# Reshaping a minibinder against a Rhodococcus NTF2 family protein

The target is a nuclear transport factor 2 family protein from Rhodococcus.

Target sequence: MSIDSNLALLRYYAALDRSDAAAALGMVEPDVAFTLTLPGAVTRGRGPDDLRAYIDNRGTTERRHVPLRATRTDDVEFVYGAVTESGNVTGHFSATARVTDAGRIAAYLVVFDPEARVVESSTA

Starting binder: NSTEEIKRLMRELMKEAKEEIKGEKGKKISEEKMEELKKAAQELPEDSEISILAIYAYAFFRKYNKTKDKELKKEIFDALEIIYKKIMAQ

The two are predicted to dock like this:
Amino acid sequence: MSIDSNLALLRYYAALDRSDAAAALGMVEPDVAFTLTLPGAVTRGRGPDDLRAYIDNRGTTERRHVPLRATRTDDVEFVYGAVTESGNVTGHFSATARVTDAGRIAAYLVVFDPEARVVESSTA
Amino acid sequence: NSTEEIKRLMRELMKEAKEEIKGEKGKKISEEKMEELKKAAQELPEDSEISILAIYAYAFFRKYNKTKDKELKKEIFDALEIIYKKIMAQ
Repeated sequence: MSIDSNLALLRYYAALDRSDAAAALGMVEPDVAFTLTLPGAVTRGRGPDDLRAYIDNRGTTERRHVPLRATRTDDVEFVYGAVTESGNVTGHFSATARVTDAGRIAAYLVVFDPEARVVESSTA
Repeated sequence: NSTEEIKRLMRELMKEAKEEIKGEKGKKISEEKMEELKKAAQELPEDSEISILAIYAYAFFRKYNKTKDKELKKEIFDALEIIYKKIMAQ
């Protein structure tokens, strides 16, 4: 029932959200390949140095990754959630990661959609 | 039933995405079918694995339709194939 907090992606996002770049980089393989999307931009890289550069360029806004759905199929993790900035939802992310037997991320794709609405809210 | 509807919609949407990658149609995948996929997933318990996978697929299809980056479309399609295989095994 509950989201499994032991997923590598969830540990990675928790480290990012507490501004612990070293812990986040410890969650990836030395040859990690990643594709990170934003509206109008795609960032691709390989290895923890490229990922560190991305992490360092994110800016200072308080950003959190709020997981809403997560599952693992074989060696692939899927996480869907909200991104908040200073407590306000700015969009939703869908992350896919291949995870090695060592528990580290070898491949990582994130889709961010500021306009995605999985559940329509109703104002009563 | 919503599980069988999800399987049918995924089959149709994956076919449309594959044809677009090949350049055979030039049309985006059907937004109507994408919304039907979301609705069918919402009719299942939220902790149902097929519902979770269908929601992921919906989000990936949305980005697939919005991007002009062919490499990104292929990366999203590859992730969708993994999701599709798991859905169809339900």

All structures and binding outcomes here are computed predictions, and none has been tested by experiment.

## Helix 3 and the target's strands

The first mutant has valine in place of the binder's Ile29, which makes no steady contact, and isoleucine in place of Leu53, which only grazes the target's Thr71. Its predicted grip on the target loosens. Ile53 reaches the target's Phe78, but the binder's Asp69 and Glu71 lose contacts with the target's Arg44. Isoleucine branches close to the backbone and may suit this helix less well, though either substitution could be responsible. The starting design remains the incumbent.

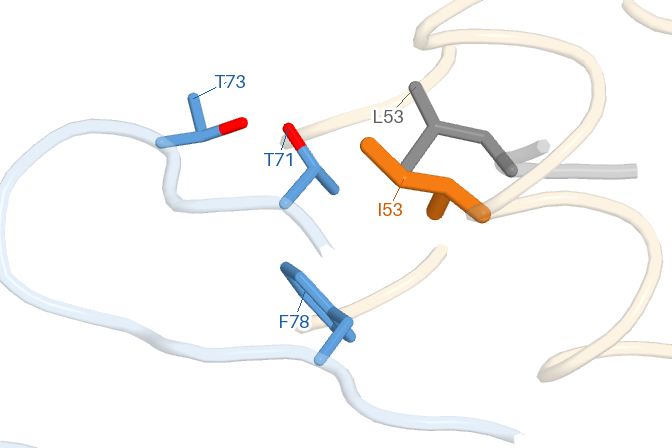
Isoleucine in place of Leu53 near the target's Thr71, Thr73 and Phe78, with the old side chain gray, the new one orange and target residues blue. Each close-up shows one of several predicted models, with close polar atoms joined by dashes; a bond that most other predictions lack is treated as absent in the text.

Next come serine in place of Asn1, which has no lasting contact, and histidine in place of Tyr56. The tyrosine lies against the target's Arg69 and Phe78 to Tyr80, hydrogen-bonding to nearby backbone. Predicted binding improves greatly. His56 keeps Phe78 and Val79, adds Ser94 and Ala95, and hydrogen-bonds to Thr96 and the Ala95 backbone. The smaller ring probably lets the helix settle against the strands, although its effect is not separated from that of Ser1. This mutant becomes the incumbent.

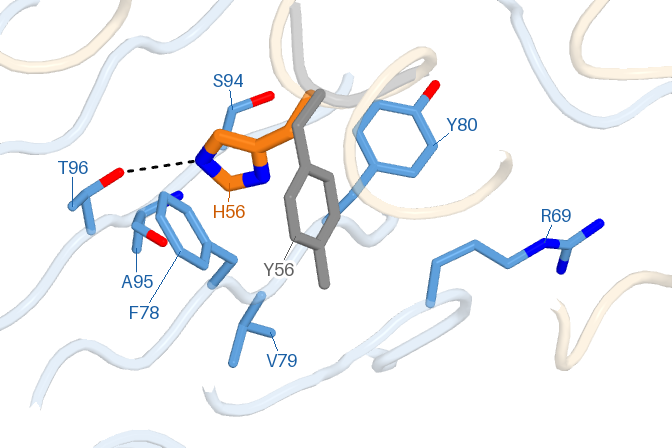
Histidine in place of Tyr56, with the target's Arg69, Phe78 to Tyr80 and Ser94 to Thr96.

## The charged rim

Glutamate goes in place of both Lys38, which rests on the target's Val118, and Arg62, which pairs with its Asp113 and touches Ala116. Set against the incumbent, this mutant is predicted to bind far more weakly. Glu38 hardly reaches the target, and Glu62 finds a salt bridge to Arg117 but sits near the like charge of Asp113. The binder's Ile55 and Tyr58 also leave Val118. Repulsion and lost packing along this target loop plausibly both contribute.

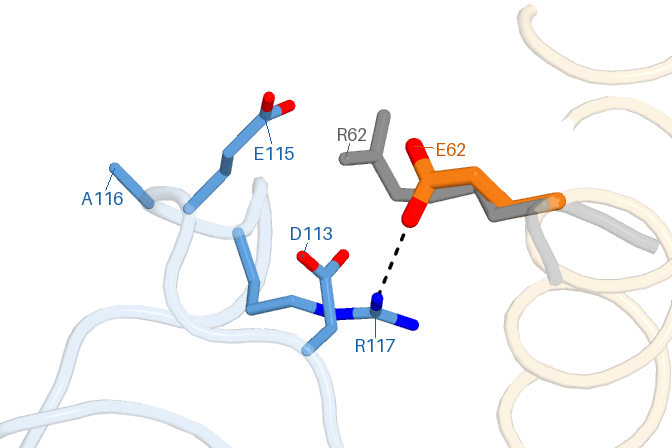
Glutamate in place of Arg62, with the target's Asp113, Glu115, Ala116 and Arg117.

Another mutant puts methionine in place of Arg62 and asparagine in place of Lys66, which bridges to the target's Asp113 and Glu115. The pair is likely neutral for binding in the model, and the incumbent stays. Neither new side chain holds a contact. These salt bridges therefore seem dispensable, perhaps because water competes for exposed charges.

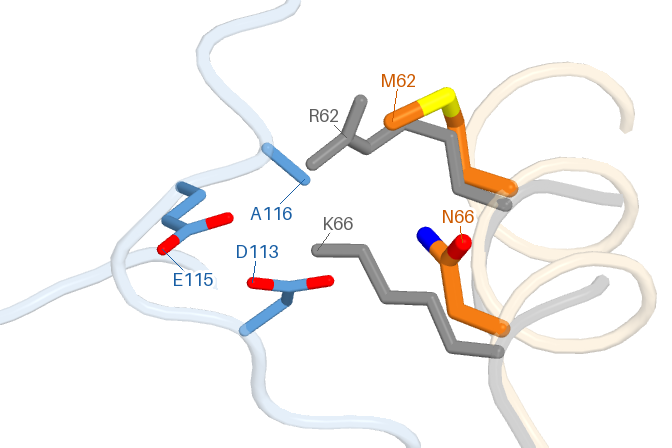
Methionine in place of Arg62 and asparagine in place of Lys66, with the target's Asp113, Glu115 and Ala116.

Aspartate is tried in place of Glu46, a salt-bridge partner of the target's Arg69, and in place of Glu49, which hydrogen-bonds to its Thr73. These substitutions are expected to leave affinity intact, and neither is kept. Asp46 still pairs with Arg69, while Asp49 bonds to Thr71 instead. The shorter acids apparently find equivalent partners.

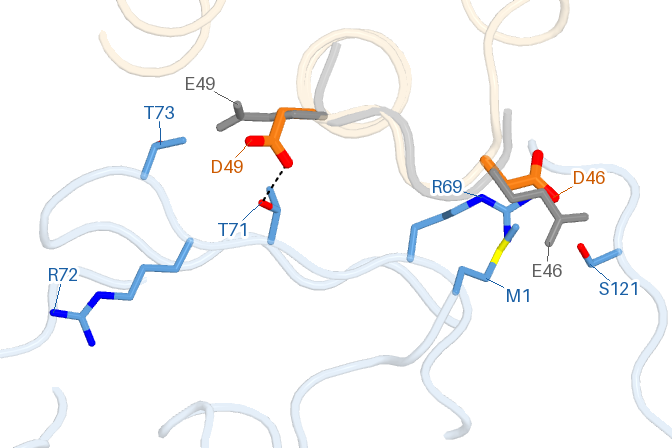
Aspartate in place of Glu46 and Glu49, with the target's Met1, Arg69 and Thr71 to Thr73.

## Helices 3 and 4 across the sheet

In helix 4, tyrosine goes in place of Ile83, which leans on the target's Phe78, and leucine in place of Lys86, which leans on its Thr73. In this model, the binder appears much worse at binding. Both new residues touch Phe78, and Tyr83 hydrogen-bonds to the target's Thr96, while the binder's His56 loses Thr96 and Ala95. The added bulk may push helix 3 out of its seat.

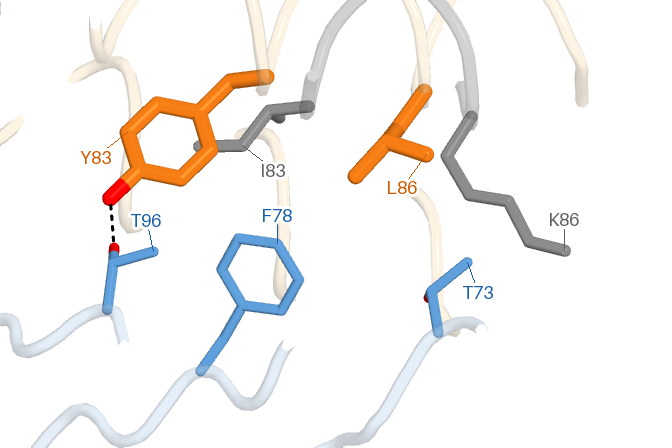
Tyrosine in place of Ile83 and leucine in place of Lys86, with the target's Thr73, Phe78 and Thr96.

The next mutant has leucine in place of Ile55, which contacts the target's Tyr80 and Val118, and tyrosine in place of Asp69, which pairs with its Arg44. The modelled grip loosens. Leu55 keeps Val118 but loses Tyr80, Tyr69 finds no stable partner, and the binder's Glu71 also loses its bridge to Arg44. Poorer packing, weaker charge pairing or both could explain the result.

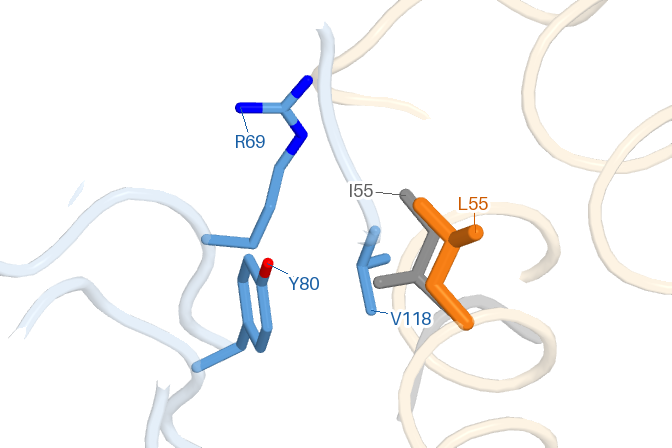
Leucine in place of Ile55, with the target's Arg69, Tyr80 and Val118.

Valine in place of Ile55 is then combined with tryptophan in place of His56, the residue seated between the target's Phe78 and Thr96. Predicted binding worsens sharply. Val55 retains Tyr80 and Val118. Trp56 spreads toward the target's Ala70, Thr71 and Tyr80, much as the original tyrosine did, and the binder's Ile52 loses Ala70 and Thr71. A large ring here probably crowds its neighbours, though the shorter valine may share the blame.

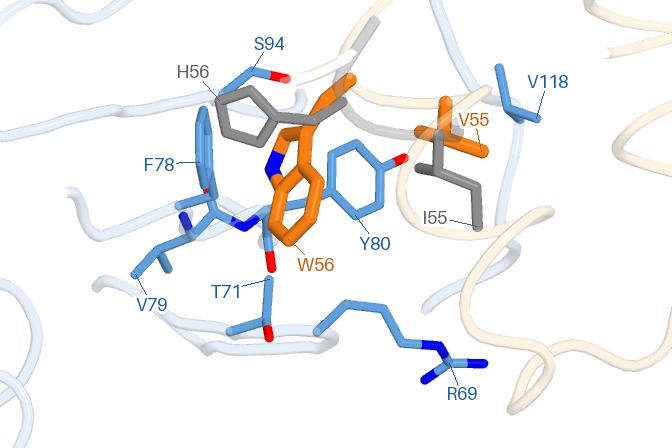
Tryptophan in place of His56 and valine in place of Ile55, with the target's Thr71, Phe78 to Tyr80, Ser94 and Val118.

Aspartate in place of His56 comes with tyrosine in place of Phe60, whose ring covers the target's Ser94, Thr96, Leu109 and Val111. Compared with the incumbent, predicted binding is indistinguishable, so neither substitution is adopted. Asp56 only brushes the strands. Tyr60 preserves the ring's packing and adds hydrogen bonds to Thr96 and the backbone of Ser94, Thr96 and Leu109. A gain may offset a loss, or both changes may matter little.

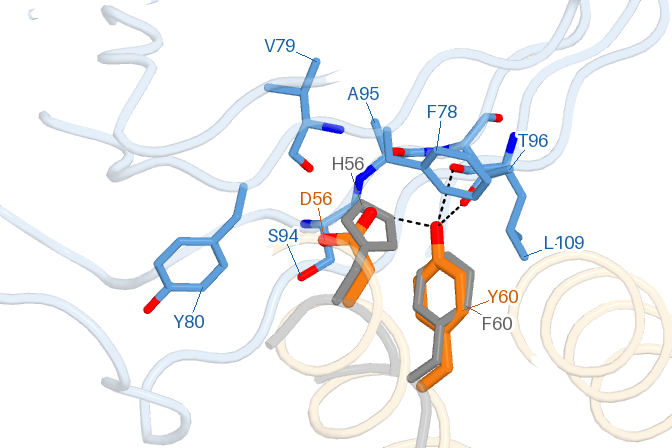
Tyrosine in place of Phe60 and aspartate in place of His56, with the target's Phe78 to Tyr80, Ser94 to Thr96 and Leu109.

Methionine goes in place of Ile52, which lies along the target's Arg69, Ala70 and Thr71, and leucine in place of Glu71, which pairs with its Arg44. The combination is predicted to be detrimental. Met52 loses Ala70, and Leu71 touches Arg44 without being able to answer its charge. The flexible methionine may fit less snugly, but the missing salt bridge is an equally plausible cause.

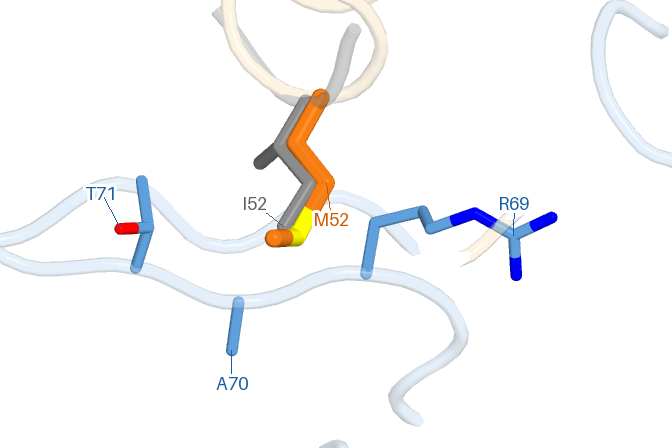
Methionine in place of Ile52, with the target's Arg69, Ala70 and Thr71.

Tryptophan in place of Asp69, another partner of the target's Arg44, is paired with glutamate in place of Leu72, which rests on its Thr37. This is expected to lower affinity greatly. Trp69 makes no steady contact, Glu72 moves to the target's Val42, and the binder's Glu71 again loses its salt bridge. Disrupting the acids around Arg44 while putting a charge at a nonpolar contact is the likely cost.

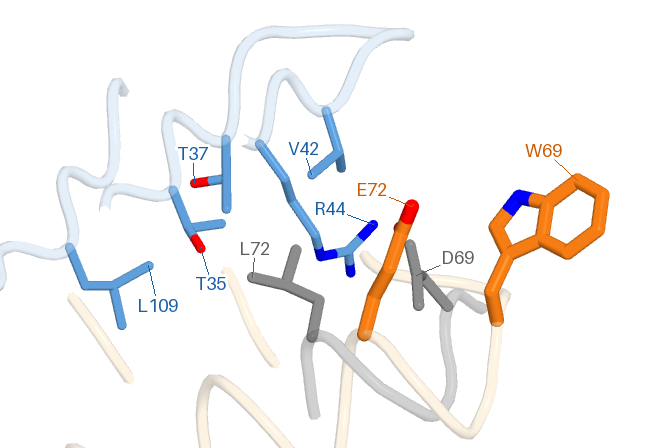
Glutamate in place of Leu72 and tryptophan in place of Asp69, with the target's Thr35, Thr37, Val42 and Arg44.

## The middle of helix 3 and its flanks

Tyrosine in place of Phe60 returns, now with arginine in place of Lys63; both old residues touch the target's Val111. In this model, the pair leaves the binder better at binding. Tyr60 again adds hydrogen bonds around Ser94, Thr96 and Leu109, while Arg63 keeps Val111 and bonds to the target's Leu38 backbone. Both seem to add polar anchors without sacrificing packing, and their shares cannot be separated. This mutant becomes the incumbent.

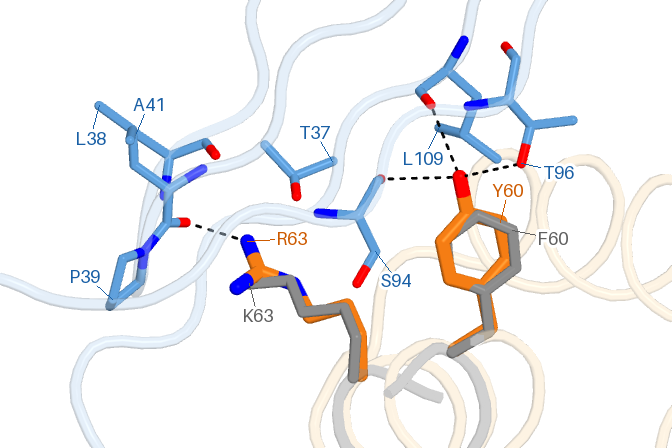
Tyrosine in place of Phe60 and arginine in place of Lys63, with the target's Thr37 to Pro39, Ser94, Thr96 and Leu109.

The next substitutions are aspartate in place of Ser30, which has no steady contact, and valine in place of His56, which hydrogen-bonds to the target's Ala95 and Thr96. The predicted grip neither tightens nor loosens, and the incumbent stands. Asp30 gains no partner, and Val56 touches only Phe78. With Tyr60 present, histidine's hydrogen bonds seem optional, suggesting that its earlier advantage lay mainly in being smaller than tyrosine.

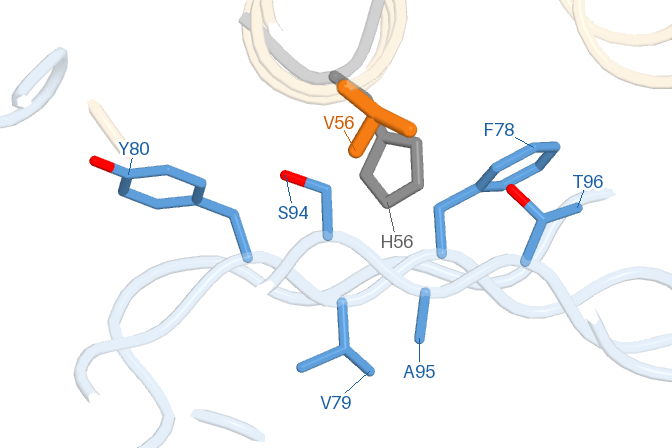
Valine in place of His56, with the target's Phe78 to Tyr80 and Ser94 to Thr96.

Serine goes in place of Asp47, which touches the target's Met1, and lysine in place of Glu75, which hydrogen-bonds to its Thr35 and pairs with Arg44. Computed binding worsens. Ser47 has no lasting contact, and Lys75 still touches Thr35 but makes neither polar interaction. A positive charge near Arg44 is the likelier culprit, although the binder's His56 also shifts away from Ala95 and Thr96.

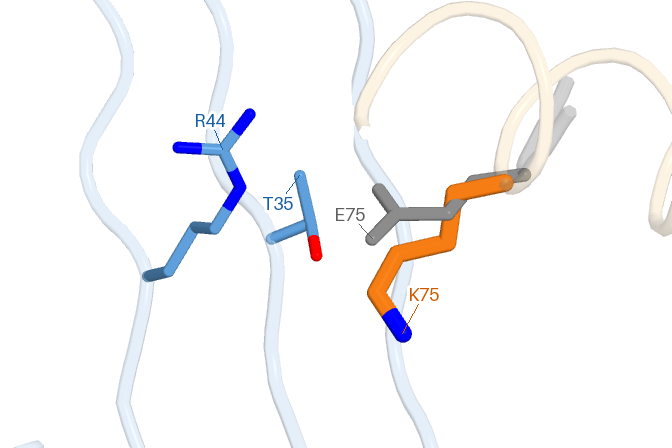
Lysine in place of Glu75, with the target's Thr35 and Arg44.

Proline in place of Asp47 is tested with glutamine in place of Tyr60, which packs and hydrogen-bonds across the target's strands near Thr96 and Leu109. Against the incumbent, predicted binding is inferior. Gln60 offers only a hydrogen bond to Ser94. Pro47 meets the target's Arg69, and the binder's Glu46 loses its hold there. Losing the aromatic ring probably matters, though proline may also distort the loop.

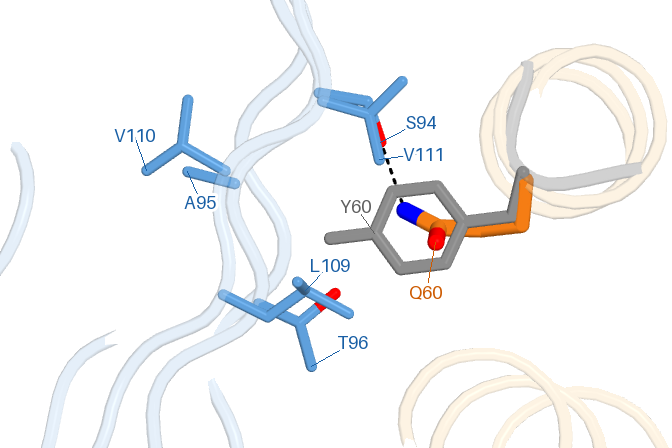
Glutamine in place of Tyr60, with the target's Ser94 to Thr96 and Leu109 to Val111.

## The two ends of helix 3

Tyrosine in place of Asp47, beside the target's Met1, accompanies histidine in place of Lys66, now paired with its Glu115. The model rates these as likely neutral for binding, and they are not kept. Neither new residue holds a contact, while the binder's Arg63 gains contacts with the target's Thr37 to Pro39. Both substituted positions appear peripheral.

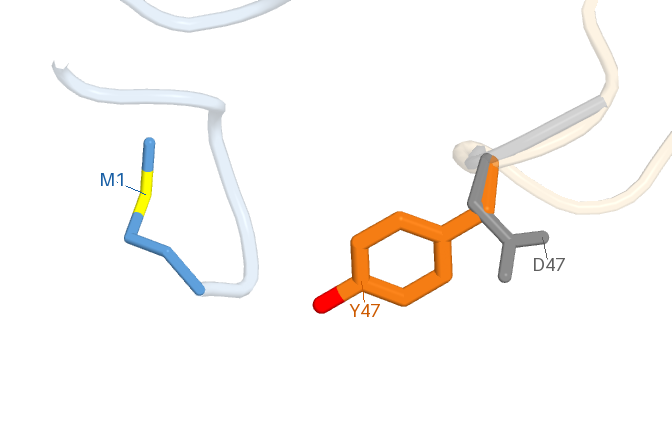
Tyrosine in place of Asp47, with the target's Met1.

Glutamate in place of Lys38, which rests on the target's Val118, is now combined with leucine in place of Arg63, which bonds to its Leu38 backbone. Affinity is expected to fall steeply. Glu38 again scarcely meets the target, and Leu63 touches Thr37 and Val111 but cannot make the hydrogen bond. Both mutants with Glu38 fare very poorly, which casts suspicion on it without isolating it.

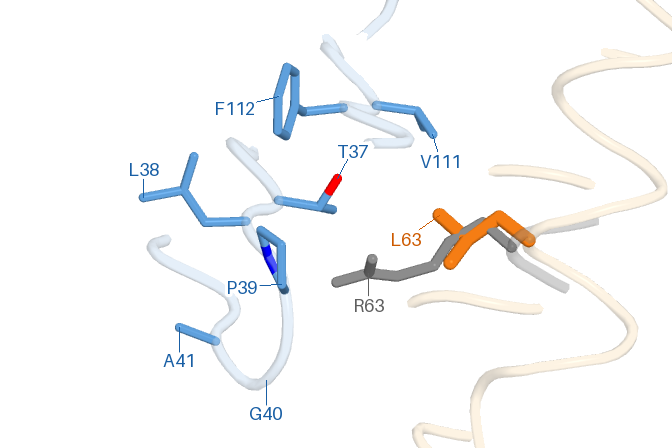
Leucine in place of Arg63, with the target's Thr37 to Ala41, Val111 and Phe112.

Isoleucine goes in place of Glu46, which pairs with the target's Arg69, and phenylalanine in place of Ile52, which lies along its Arg69 to Thr71. In this model, the binder appears worse at binding. Ile46 keeps only a backbone hydrogen bond to Arg69. Phe52 extends to the target's Phe78, Val79 and Tyr80, while the binder's Glu49, Leu53 and His56 lose contacts. The ring may take more room than the site offers.

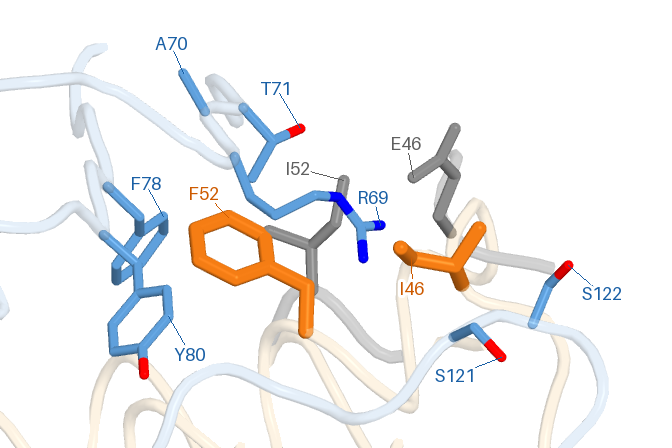
Phenylalanine in place of Ile52 and isoleucine in place of Glu46, with the target's Arg69 to Thr71, Phe78 and Tyr80.

Leucine in place of Glu46, the partner of the target's Arg69, comes with serine in place of Leu53, which touches its Thr71 and Phe78. The predicted grip is essentially unchanged, and the incumbent stays. Leu46 retains just the backbone hydrogen bond, and Ser53 merely skims Thr71. Neither the salt bridge nor the leucine at 53 seems essential, which points to Phe52 as the previous mutant's likelier problem.

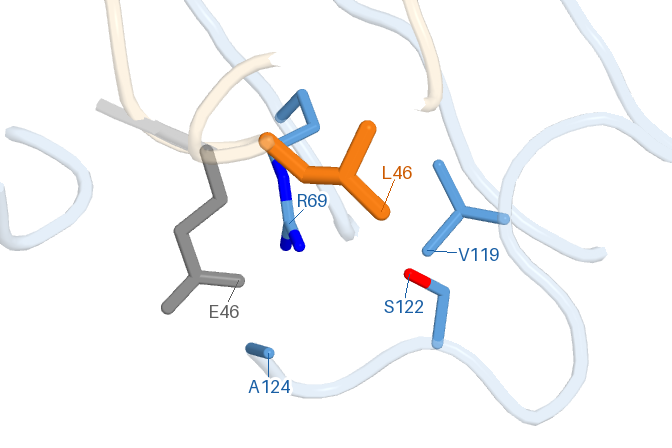
Leucine in place of Glu46, with the target's Arg69, Val119, Ser122 and Ala124.

## What the target wants from a binder

The best design carries serine in place of Asn1, histidine in place of Tyr56, tyrosine in place of Phe60 and arginine in place of Lys63. It is predicted to bind far better than the starting design, with a confidently modelled interface.

Final binder: SSTEEIKRLMRELMKEAKEEIKGEKGKKISEEKMEELKKAAQELPEDSEISILAIHAYAYFRRYNKTKDKELKKEIFDALEIIYKKIMAQ

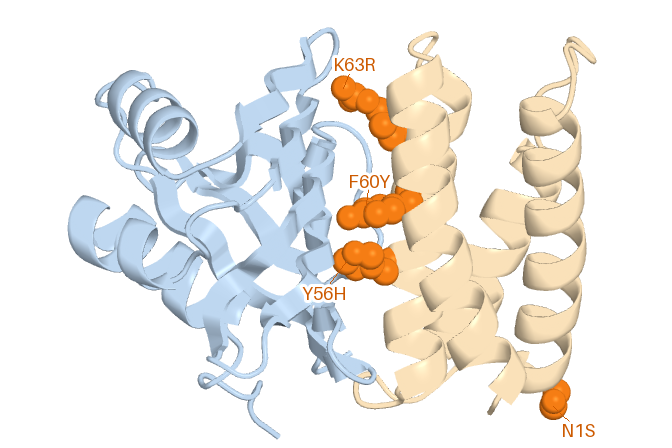
The whole final complex, with the target pale blue, the binder pale orange and the side chains that differ from the start as orange spheres.

Because substitutions come in pairs, preferences at single positions are inferences. The predictions favor helix 3 seated closely on the target's strands, with isoleucine at binder positions 52 and 55 and a modest side chain, such as histidine or valine, at 56. They favor tyrosine at 60 together with arginine at 63, both of which combine packing with hydrogen bonds to the target's backbone.

On the flanks, they favor keeping the binder's Lys38 against the target's Val118, its Leu72 against Thr37, and its acids at 69, 71 and 75 around Arg44. Binder positions 46, 47, 62 and 66 can give up their charges with little predicted effect.

The changes to avoid are large rings at binder positions 52 and 56, the tyrosine and leucine pair at 83 and 86, acids at 38, 62 or 72, and a positive charge facing the target's Arg44. Extra contacts from a bulky side chain tend to go with poorer predicted binding when they displace its neighbours.